The binder covered a face of the type 4 fimbrial biogenesis protein PilX N-terminal domain-containing protein, from a Deltaproteobacteria bacterium, where an alanine- and glycine-rich stretch of loop and short helix lay beside strands bearing threonines and other polar residues.

Target sequence: MTAIGLLSIVLLGTAVGADRATRFTEYSKTAATALTLVQDESEQLMAAAAGSAALAAGAHGDASNPITSTGAAGGTYTRTWTVTSNSPTAGLLSINVQVAWNLYGSDYNVNQVVIRCTSAC

Starting antibody Fv, numbered sequentially along each chain: VH: EVQLVESGGGLVQPGGSLRLSCVASGFTIRYYWMNWVRQAPGKGLEWLSYIDVAGTLIYYADSVKGRFTISRDNAKNSMYLQMNSLRAEDTAVYYCVRITFTNTDRGTVPKMDSWGQGTLVTVSS VL: DIVMTQSPLSLPVTPGEPASISCRSSQSLLDGGVTLLDWYLQKPGQSPQLLIYLASNRESGVPDRFSGSGSGTDFTLKISRVEAEDVGVYYCMQNDPPYTFGQGTRLEIK

Here is the predicted structure of the unmutated complex.
Amino acid sequence: MTAIGLLSIVLLGTAVGADRATRFTEYSKTAATALTLVQDESEQLMAAAAGSAALAAGAHGDASNPITSTGAAGGTYTRTWTVTSNSPTAGLLSINVQVAWNLYGSDYNVNQVVIRCTSAC
Amino acid sequence: EVQLVESGGGLVQPGGSLRLSCVASGFTIRYYWMNWVRQAPGKGLEWLSYIDVAGTLIYYADSVKGRFTISRDNAKNSMYLQMNSLRAEDTAVYYCVRITFTNTDRGTVPKMDSWGQGTLVTVSS
Amino acid sequence: DIVMTQSPLSLPVTPGEPASISCRSSQSLLDGGVTLLDWYLQKPGQSPQLLIYLASNRESGVPDRFSGSGSGTDFTLKISRVEAEDVGVYYCMQNDPPYTFGQGTRLEIK
């Protein structure tokens, strides 16, 4: 009876510890993926030609949202960006790129703000 | 089937407050930006606000900025509009609207593809 | 804010005949090679529904008798053969925040 009680406590404690470690590992993987997706879009927006549709003022997003880790349809990541003209000053665009996802019932997001010239600086 | 159902409309006096709710079914709102749009009786449409999937990027029309607050609860599949300091000109049917992004050039433009049935707010003495 | 002006405001049409609705913006809606103009239909007693996005693209489920055209500041929605189910108020909307709508065009069967 005492040995069974001690074994039950050890088994429950081990199961809780393993579940939390698994959740932290999955968060680390999904956050790294989300950051890669943010950086990919930020690079494309920085390299985009002046007057590109992706640089128009206002809200934008991947047409395939929610996207996979590679940007294909059918994933769990939502990638959007918002362009503000004449920010922080005239002649510049301020672009906030966001990737959001849900893991274990909690919502997460990462953002990156990049600034570029509207045309030639 | 994609559905959006607004609730919480009613009669309120000027200067009063009201909270509208929008519950989605047939899809999860956590992947979509959401809008509020209103229509005064016998009048045209007026866009009010949008909110991103995380609730961190929010934009308001000047007519409601500072008085209305949009919010969302992705776990309850719901969006809200808190309306304070209500005025007679706020009398309208209020629609909850889903945004998707479309454009063959990287999905750069939103479209309002799904609308709720609306809830009537009347601001009158 | 970008002002959207529709004409006519009321459009009685005989069934089977074409209809044309104009929308004009106070500034160009061409941005990055796309035209930021959408069309909505609000049928009697219903909420609005998207018909046309980016000036000329039909939303899924919209009959091919609806077409949109225009660029810059002048836009047109055409219905090649009006049917009874097409009755309602048509709105154009410009898609650069803050979003703004035209005043609406009421299409009726005469």

Initially, the heavy chain lay mostly across the strands, while the light chain met target Ala53, Ala56 and Gly58. All structures and outcomes here were computed, and none was checked by experiment. Each trial was made from, and compared with, the best design so far, called the parent sequence.

## Trial 1

Heavy-chain Arg106Gly and light-chain Gly32Gln together far outperformed the starting design in silico. Heavy-chain Arg106 had formed a salt bridge with target Glu41 and a hydrogen bond with Gln44, whereas glycine only grazed target Ala53 and Ala54. Light-chain Gln32 traded a backbone hydrogen bond with target Ala53 for side-chain bonds to the backbone of Gly51 and Thr118, and packed against Gly51, Leu55 and Ala56. Both swaps were kept, although their contributions could not be separated.

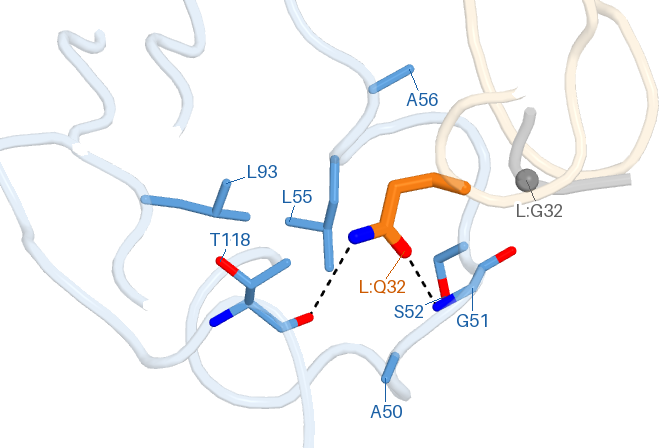
Light-chain Gly32Gln, with the old residue in gray, the new in orange, and target residues including Gly51, Leu55, Ala56 and Thr118 in blue. Dashes in these pictures mark polar contacts in a single prediction; some don't hold up in repeat predictions, and the text doesn't count them.

## Trial 2

Light-chain Asp31Tyr was predicted to bind better and was carried forward. Aspartate had contacted target Ala56 and hydrogen-bonded to the Ala57 backbone; tyrosine lay against both Ala53 and Ala56. A ring probably suited these methyl groups better than a carboxylate did. Other contacts also shifted, including a new hydrogen bond from heavy-chain Trp33 to target Thr80.

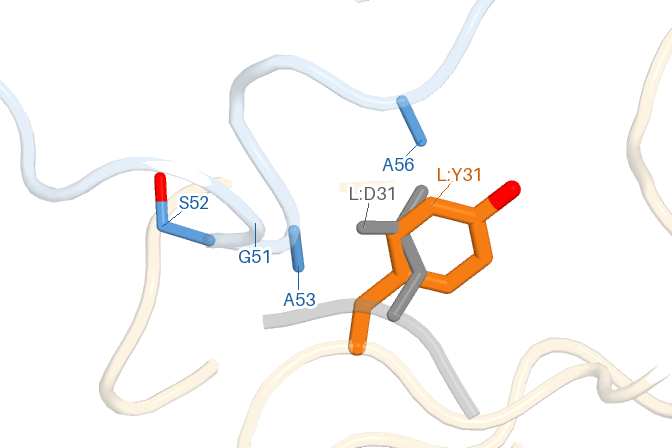
Light-chain Asp31Tyr near target Ala53 and Ala56, with the old binder superimposed on the new pose.

## Trial 3

The calculation favored light-chain Asp96Met, which joined the parent sequence. Aspartate had only brushed target Ala57, while methionine packed against Ala56, suggesting that this patch preferred nonpolar cover to charge. Heavy-chain Gly106 also gained a backbone hydrogen bond with target Ala53.

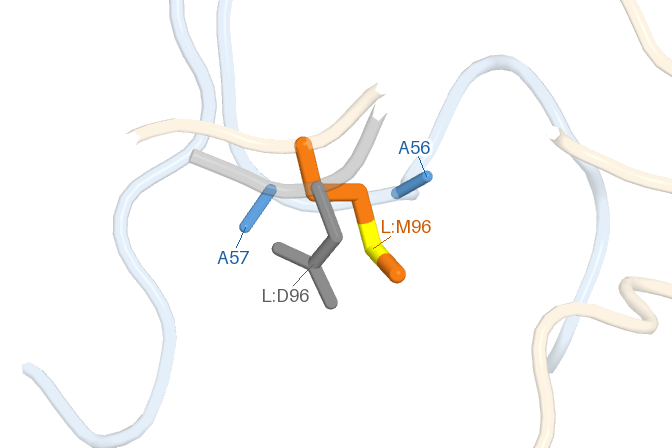
Light-chain Asp96Met beside target Ala56 and Ala57.

## Trial 4

Heavy-chain Val53Lys combined with heavy-chain Thr108Asn ranked far worse, and both were dropped. The valine had rested on target Thr78, and the threonine had hydrogen-bonded with target His60 and Gly61. The variant could not be placed reliably on the target, so its contacts were unknown. Either the added charge or disturbed hydrogen bonding might have been responsible.

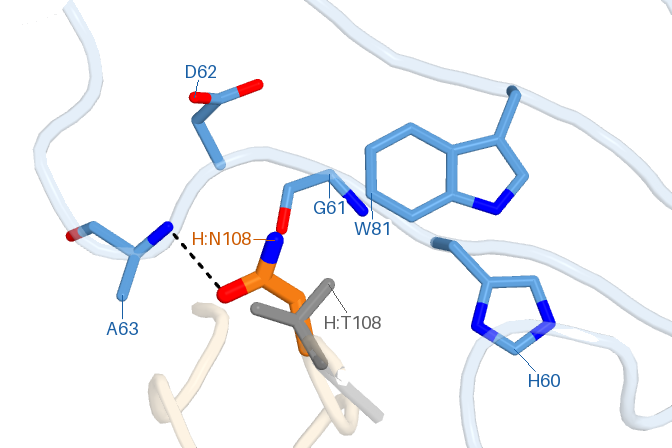
Heavy-chain Thr108Asn with target His60, Gly61 and nearby residues.

## Trial 5

Heavy-chain Trp33Phe was predicted to strengthen binding and was retained. The smaller ring still met target Ala59 and Thr80, but gave up the hydrogen bond to Thr80 and the contact with Thr82. Elsewhere, heavy-chain Val109 reached target Ala53, while heavy-chain Asn74 lost its hydrogen bond to target Asp107. These changes, mostly losses, did not readily explain the improvement.

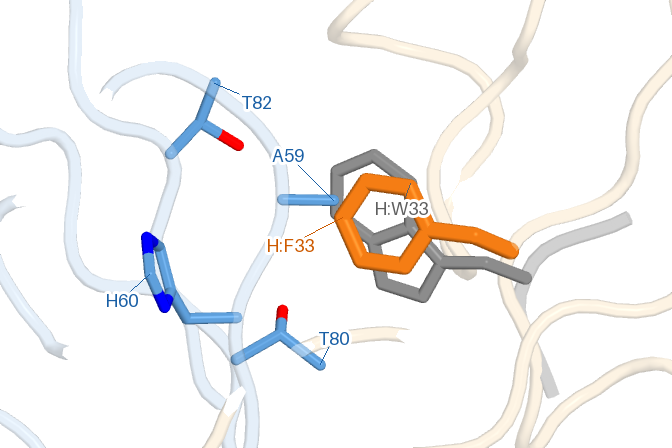
Heavy-chain Trp33Phe near target Ala59, Thr80 and Thr82.

## Trial 6

The heavy-chain pair Ala54Ser and Gly106Asn ranked level with the parent sequence and was not adopted. Serine added a hydrogen bond to target Gln98. Asparagine, like glycine, bonded with target Ala53 and Ala54, and its backbone also reached Ser52. Lost packing by heavy-chain Thr108 and Val109 may have offset these gains.

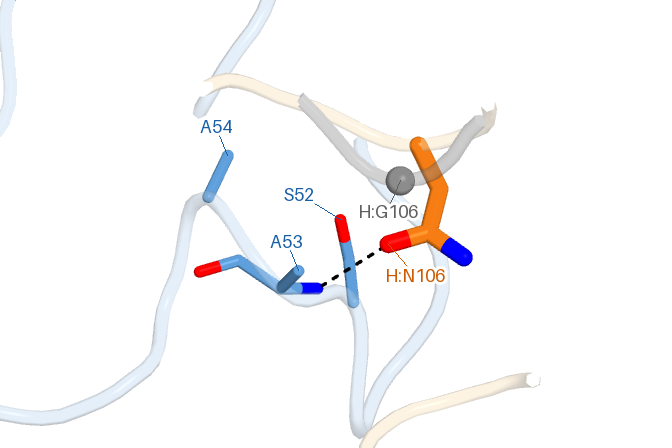
Heavy-chain Gly106Asn alongside target Ser52, Ala53 and Ala54.

## Trial 7

Heavy-chain Thr102Asn underperformed in silico and was discarded. Both residues made only marginal contact with target Ala63, so the interface offered no clear cause. The branched threonine may have helped to shape its own loop.

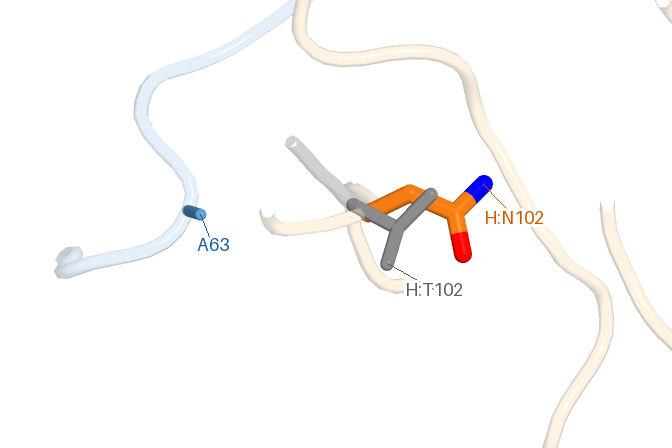
Heavy-chain Thr102Asn next to target Ala63.

## Trial 8

Heavy-chain Tyr50Lys was predicted to weaken binding, so tyrosine stayed. It had lightly touched target Gly58, Ala59 and Thr82, whereas lysine packed against Ala59. Placing a charge by this uncharged surface, or removing the ring, possibly cost more than the closer contact returned.

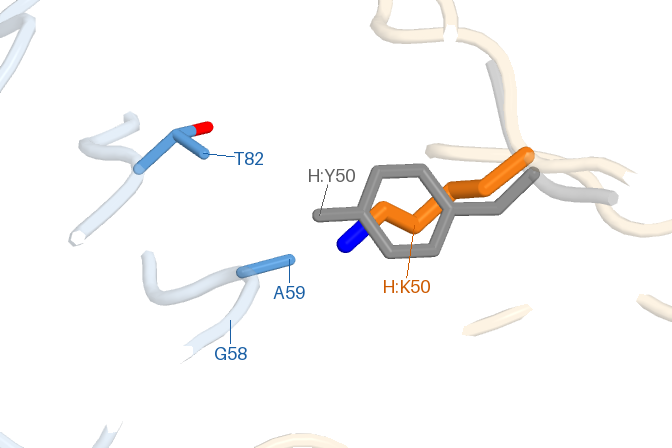
Heavy-chain Tyr50Lys with target Gly58, Ala59 and Thr82.

## Trial 9

Light-chain Pro97Asn was strongly disfavored by the calculation and was rejected. Proline had sat against target Ala57 and Gly58, but asparagine merely skimmed Ala57 and Ser85. Light-chain Met96 also lost target Ala56, although the heavy chain picked up contacts. The rigid proline ring probably both fitted the target and positioned its neighbor.

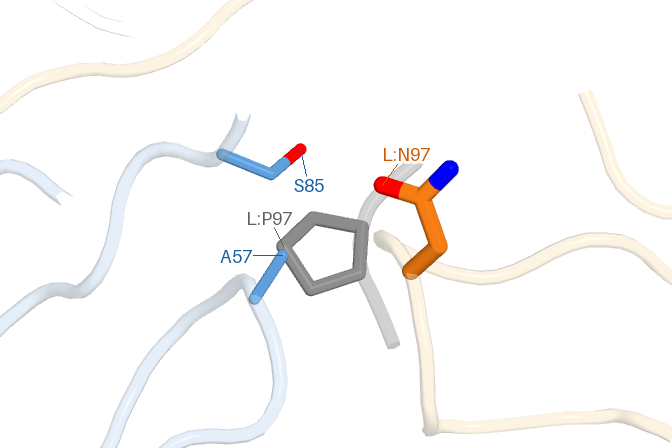
Light-chain Pro97Asn near target Ala57 and Ser85, with the old binder overlaid on the new pose.

## Trial 10

Heavy-chain Ala54Arg left predicted binding essentially unchanged and was not kept. Alanine had contacted only target Asn109. Arginine spread over target Gln98, Ala100 and Asp107 through Asn109, hydrogen-bonding to Asn109 and the Asp107 backbone. The cost of ordering and desolvating a long, charged side chain may have canceled the benefit.

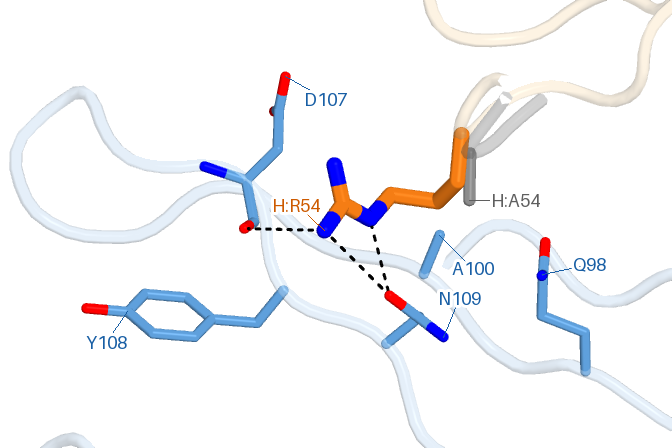
Heavy-chain Ala54Arg among target Gln98, Ala100, Asp107, Tyr108 and Asn109.

## Trial 11

With heavy-chain Phe101His, the design ranked about the same, and phenylalanine remained. Phenylalanine had packed along target Ala59, His60 and Gly61. Histidine still lay against the latter two and hydrogen-bonded to the backbone of Ala59 and Gly61, apparently an even exchange of nonpolar for polar contact.

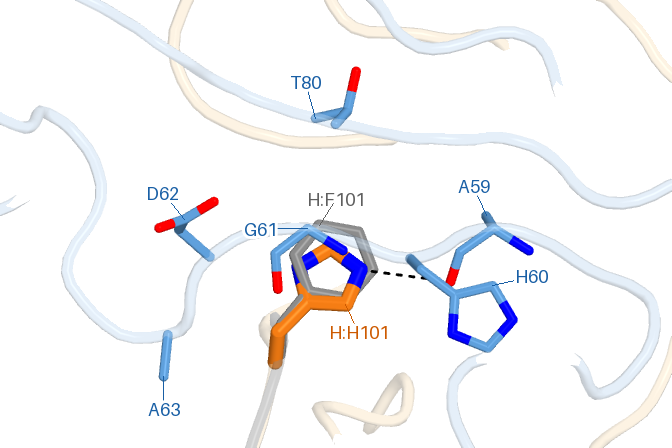
Heavy-chain Phe101His by target Ala59 through Ala63 and Thr80.

## Trial 12

Heavy-chain Ala54Ser alone was neither favored nor disfavored by the calculation, leaving the parent sequence intact. Serine preserved the contact with target Asn109 and added a hydrogen bond to Gln98, which perhaps only replaced one to water.

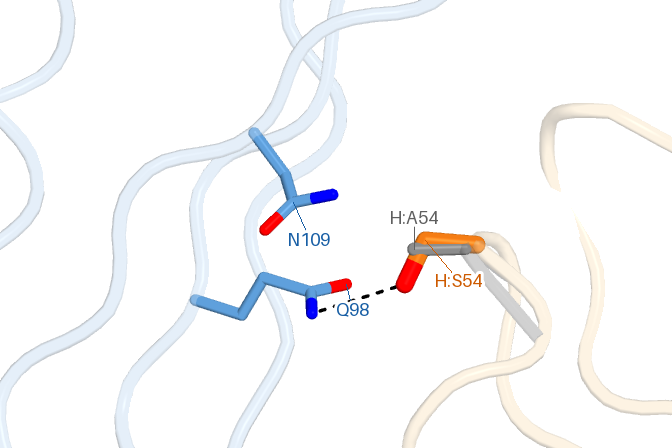
Heavy-chain Ala54Ser beside target Gln98 and Asn109.

## Trial 13

Light-chain Leu36Trp was predicted to bind far worse and was dropped. Leucine had scarcely reached target Ala56, while tryptophan packed against Ala53 and Ala56. Heavy-chain Val109 and light-chain Met96 lost their contacts with those same alanines, suggesting that the bulky indole crowded out its neighbors.

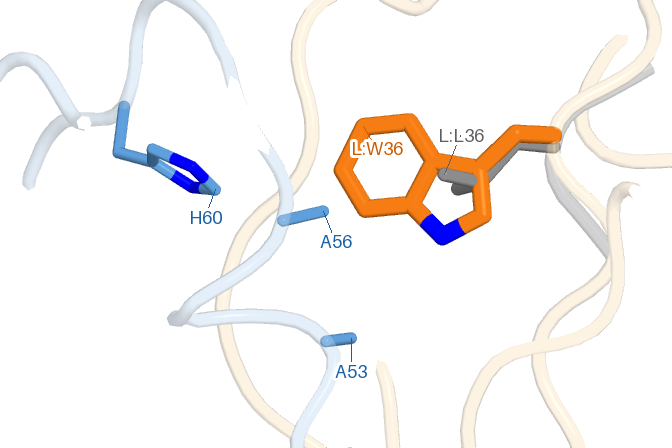
Light-chain Leu36Trp with target Ala53, Ala56 and His60.

## Trial 14

Light-chain Tyr31His roughly matched the parent sequence in silico and was not carried forward. Histidine still covered target Ala53 and Ala56, though not Gly51, and heavy-chain Gly106 lost its backbone bond with target Ala53. Either ring therefore seemed adequate over the alanines.

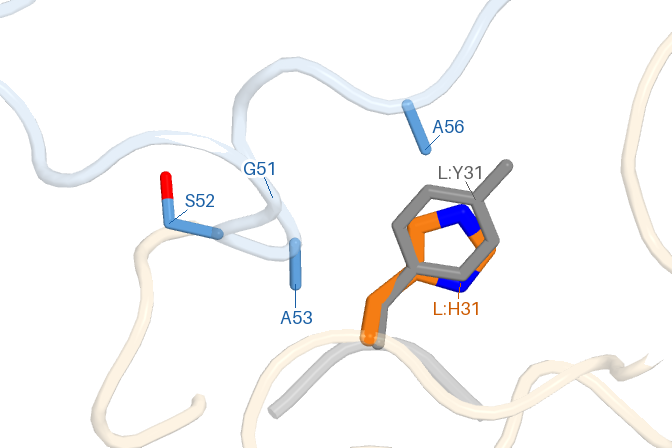
Light-chain Tyr31His near target Gly51, Ser52, Ala53 and Ala56.

## Trial 15

Heavy-chain Leu57Arg made no appreciable difference to the ranking, so leucine stayed. Both side chains packed against target Asn96, with the aliphatic stem of arginine plausibly standing in for leucine.

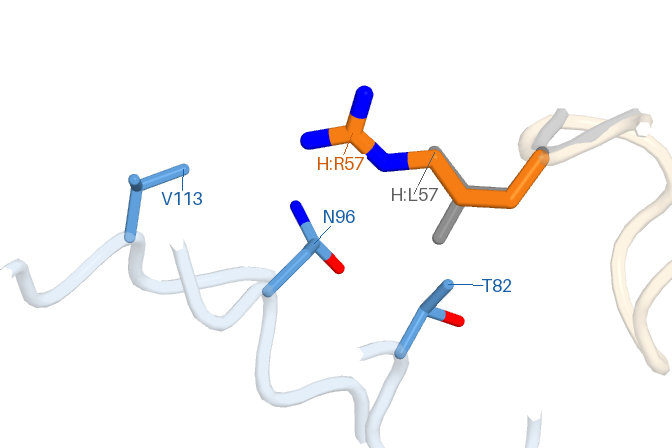
Heavy-chain Leu57Arg with target Thr82, Asn96 and Val113.

## Final design

The best design combined heavy-chain Trp33Phe and Arg106Gly with light-chain Asp31Tyr, Gly32Gln and Asp96Met. It ranked far better than the start, and its interface was predicted with confidence.

Final sequence: VH: EVQLVESGGGLVQPGGSLRLSCVASGFTIRYYFMNWVRQAPGKGLEWLSYIDVAGTLIYYADSVKGRFTISRDNAKNSMYLQMNSLRAEDTAVYYCVRITFTNTDGGTVPKMDSWGQGTLVTVSS VL: DIVMTQSPLSLPVTPGEPASISCRSSQSLLYQGVTLLDWYLQKPGQSPQLLIYLASNRESGVPDRFSGSGSGTDFTLKISRVEAEDVGVYYCMQNMPPYTFGQGTRLEIK

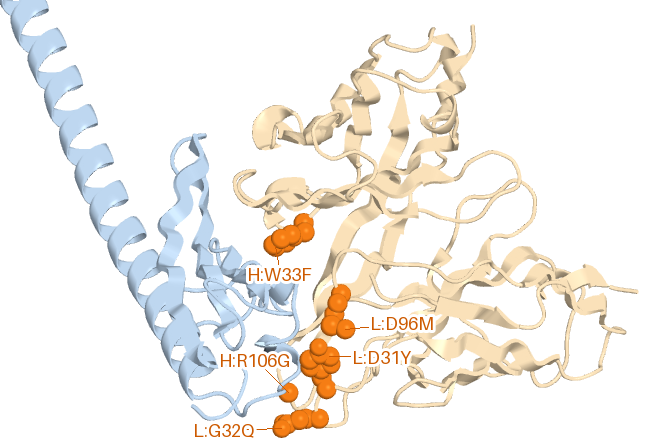
The final complex, with the target in pale blue, the binder in pale orange and side chains that differ from the start as orange spheres.

## What the predictions favored

Over target Ala53 through Gly58, the predictions favored uncharged, closely fitting light-chain residues: a ring at 31, methionine at 96 and proline at 97. Light-chain Gln32 and heavy-chain Gly106, favored as a pair, hydrogen-bonded to the nearby target backbone.

On the strands, phenylalanine was preferred to tryptophan at heavy-chain 33, and either phenylalanine or histidine served at heavy-chain 101. Heavy-chain Arg30 paired with target Asp107, heavy-chain Asp52 and Thr56 with target Gln98, and heavy-chain Thr108 with target His60 and Gly61, although none of these was varied alone. Heavy-chain 54 and 57 tolerated the swaps tried without benefit, even when contacts were added.

The calculations argued against tryptophan at light-chain 36, lysine at heavy-chain 50, asparagine at light-chain 97 or heavy-chain 102, and the combination of heavy-chain Lys53 and Asn108.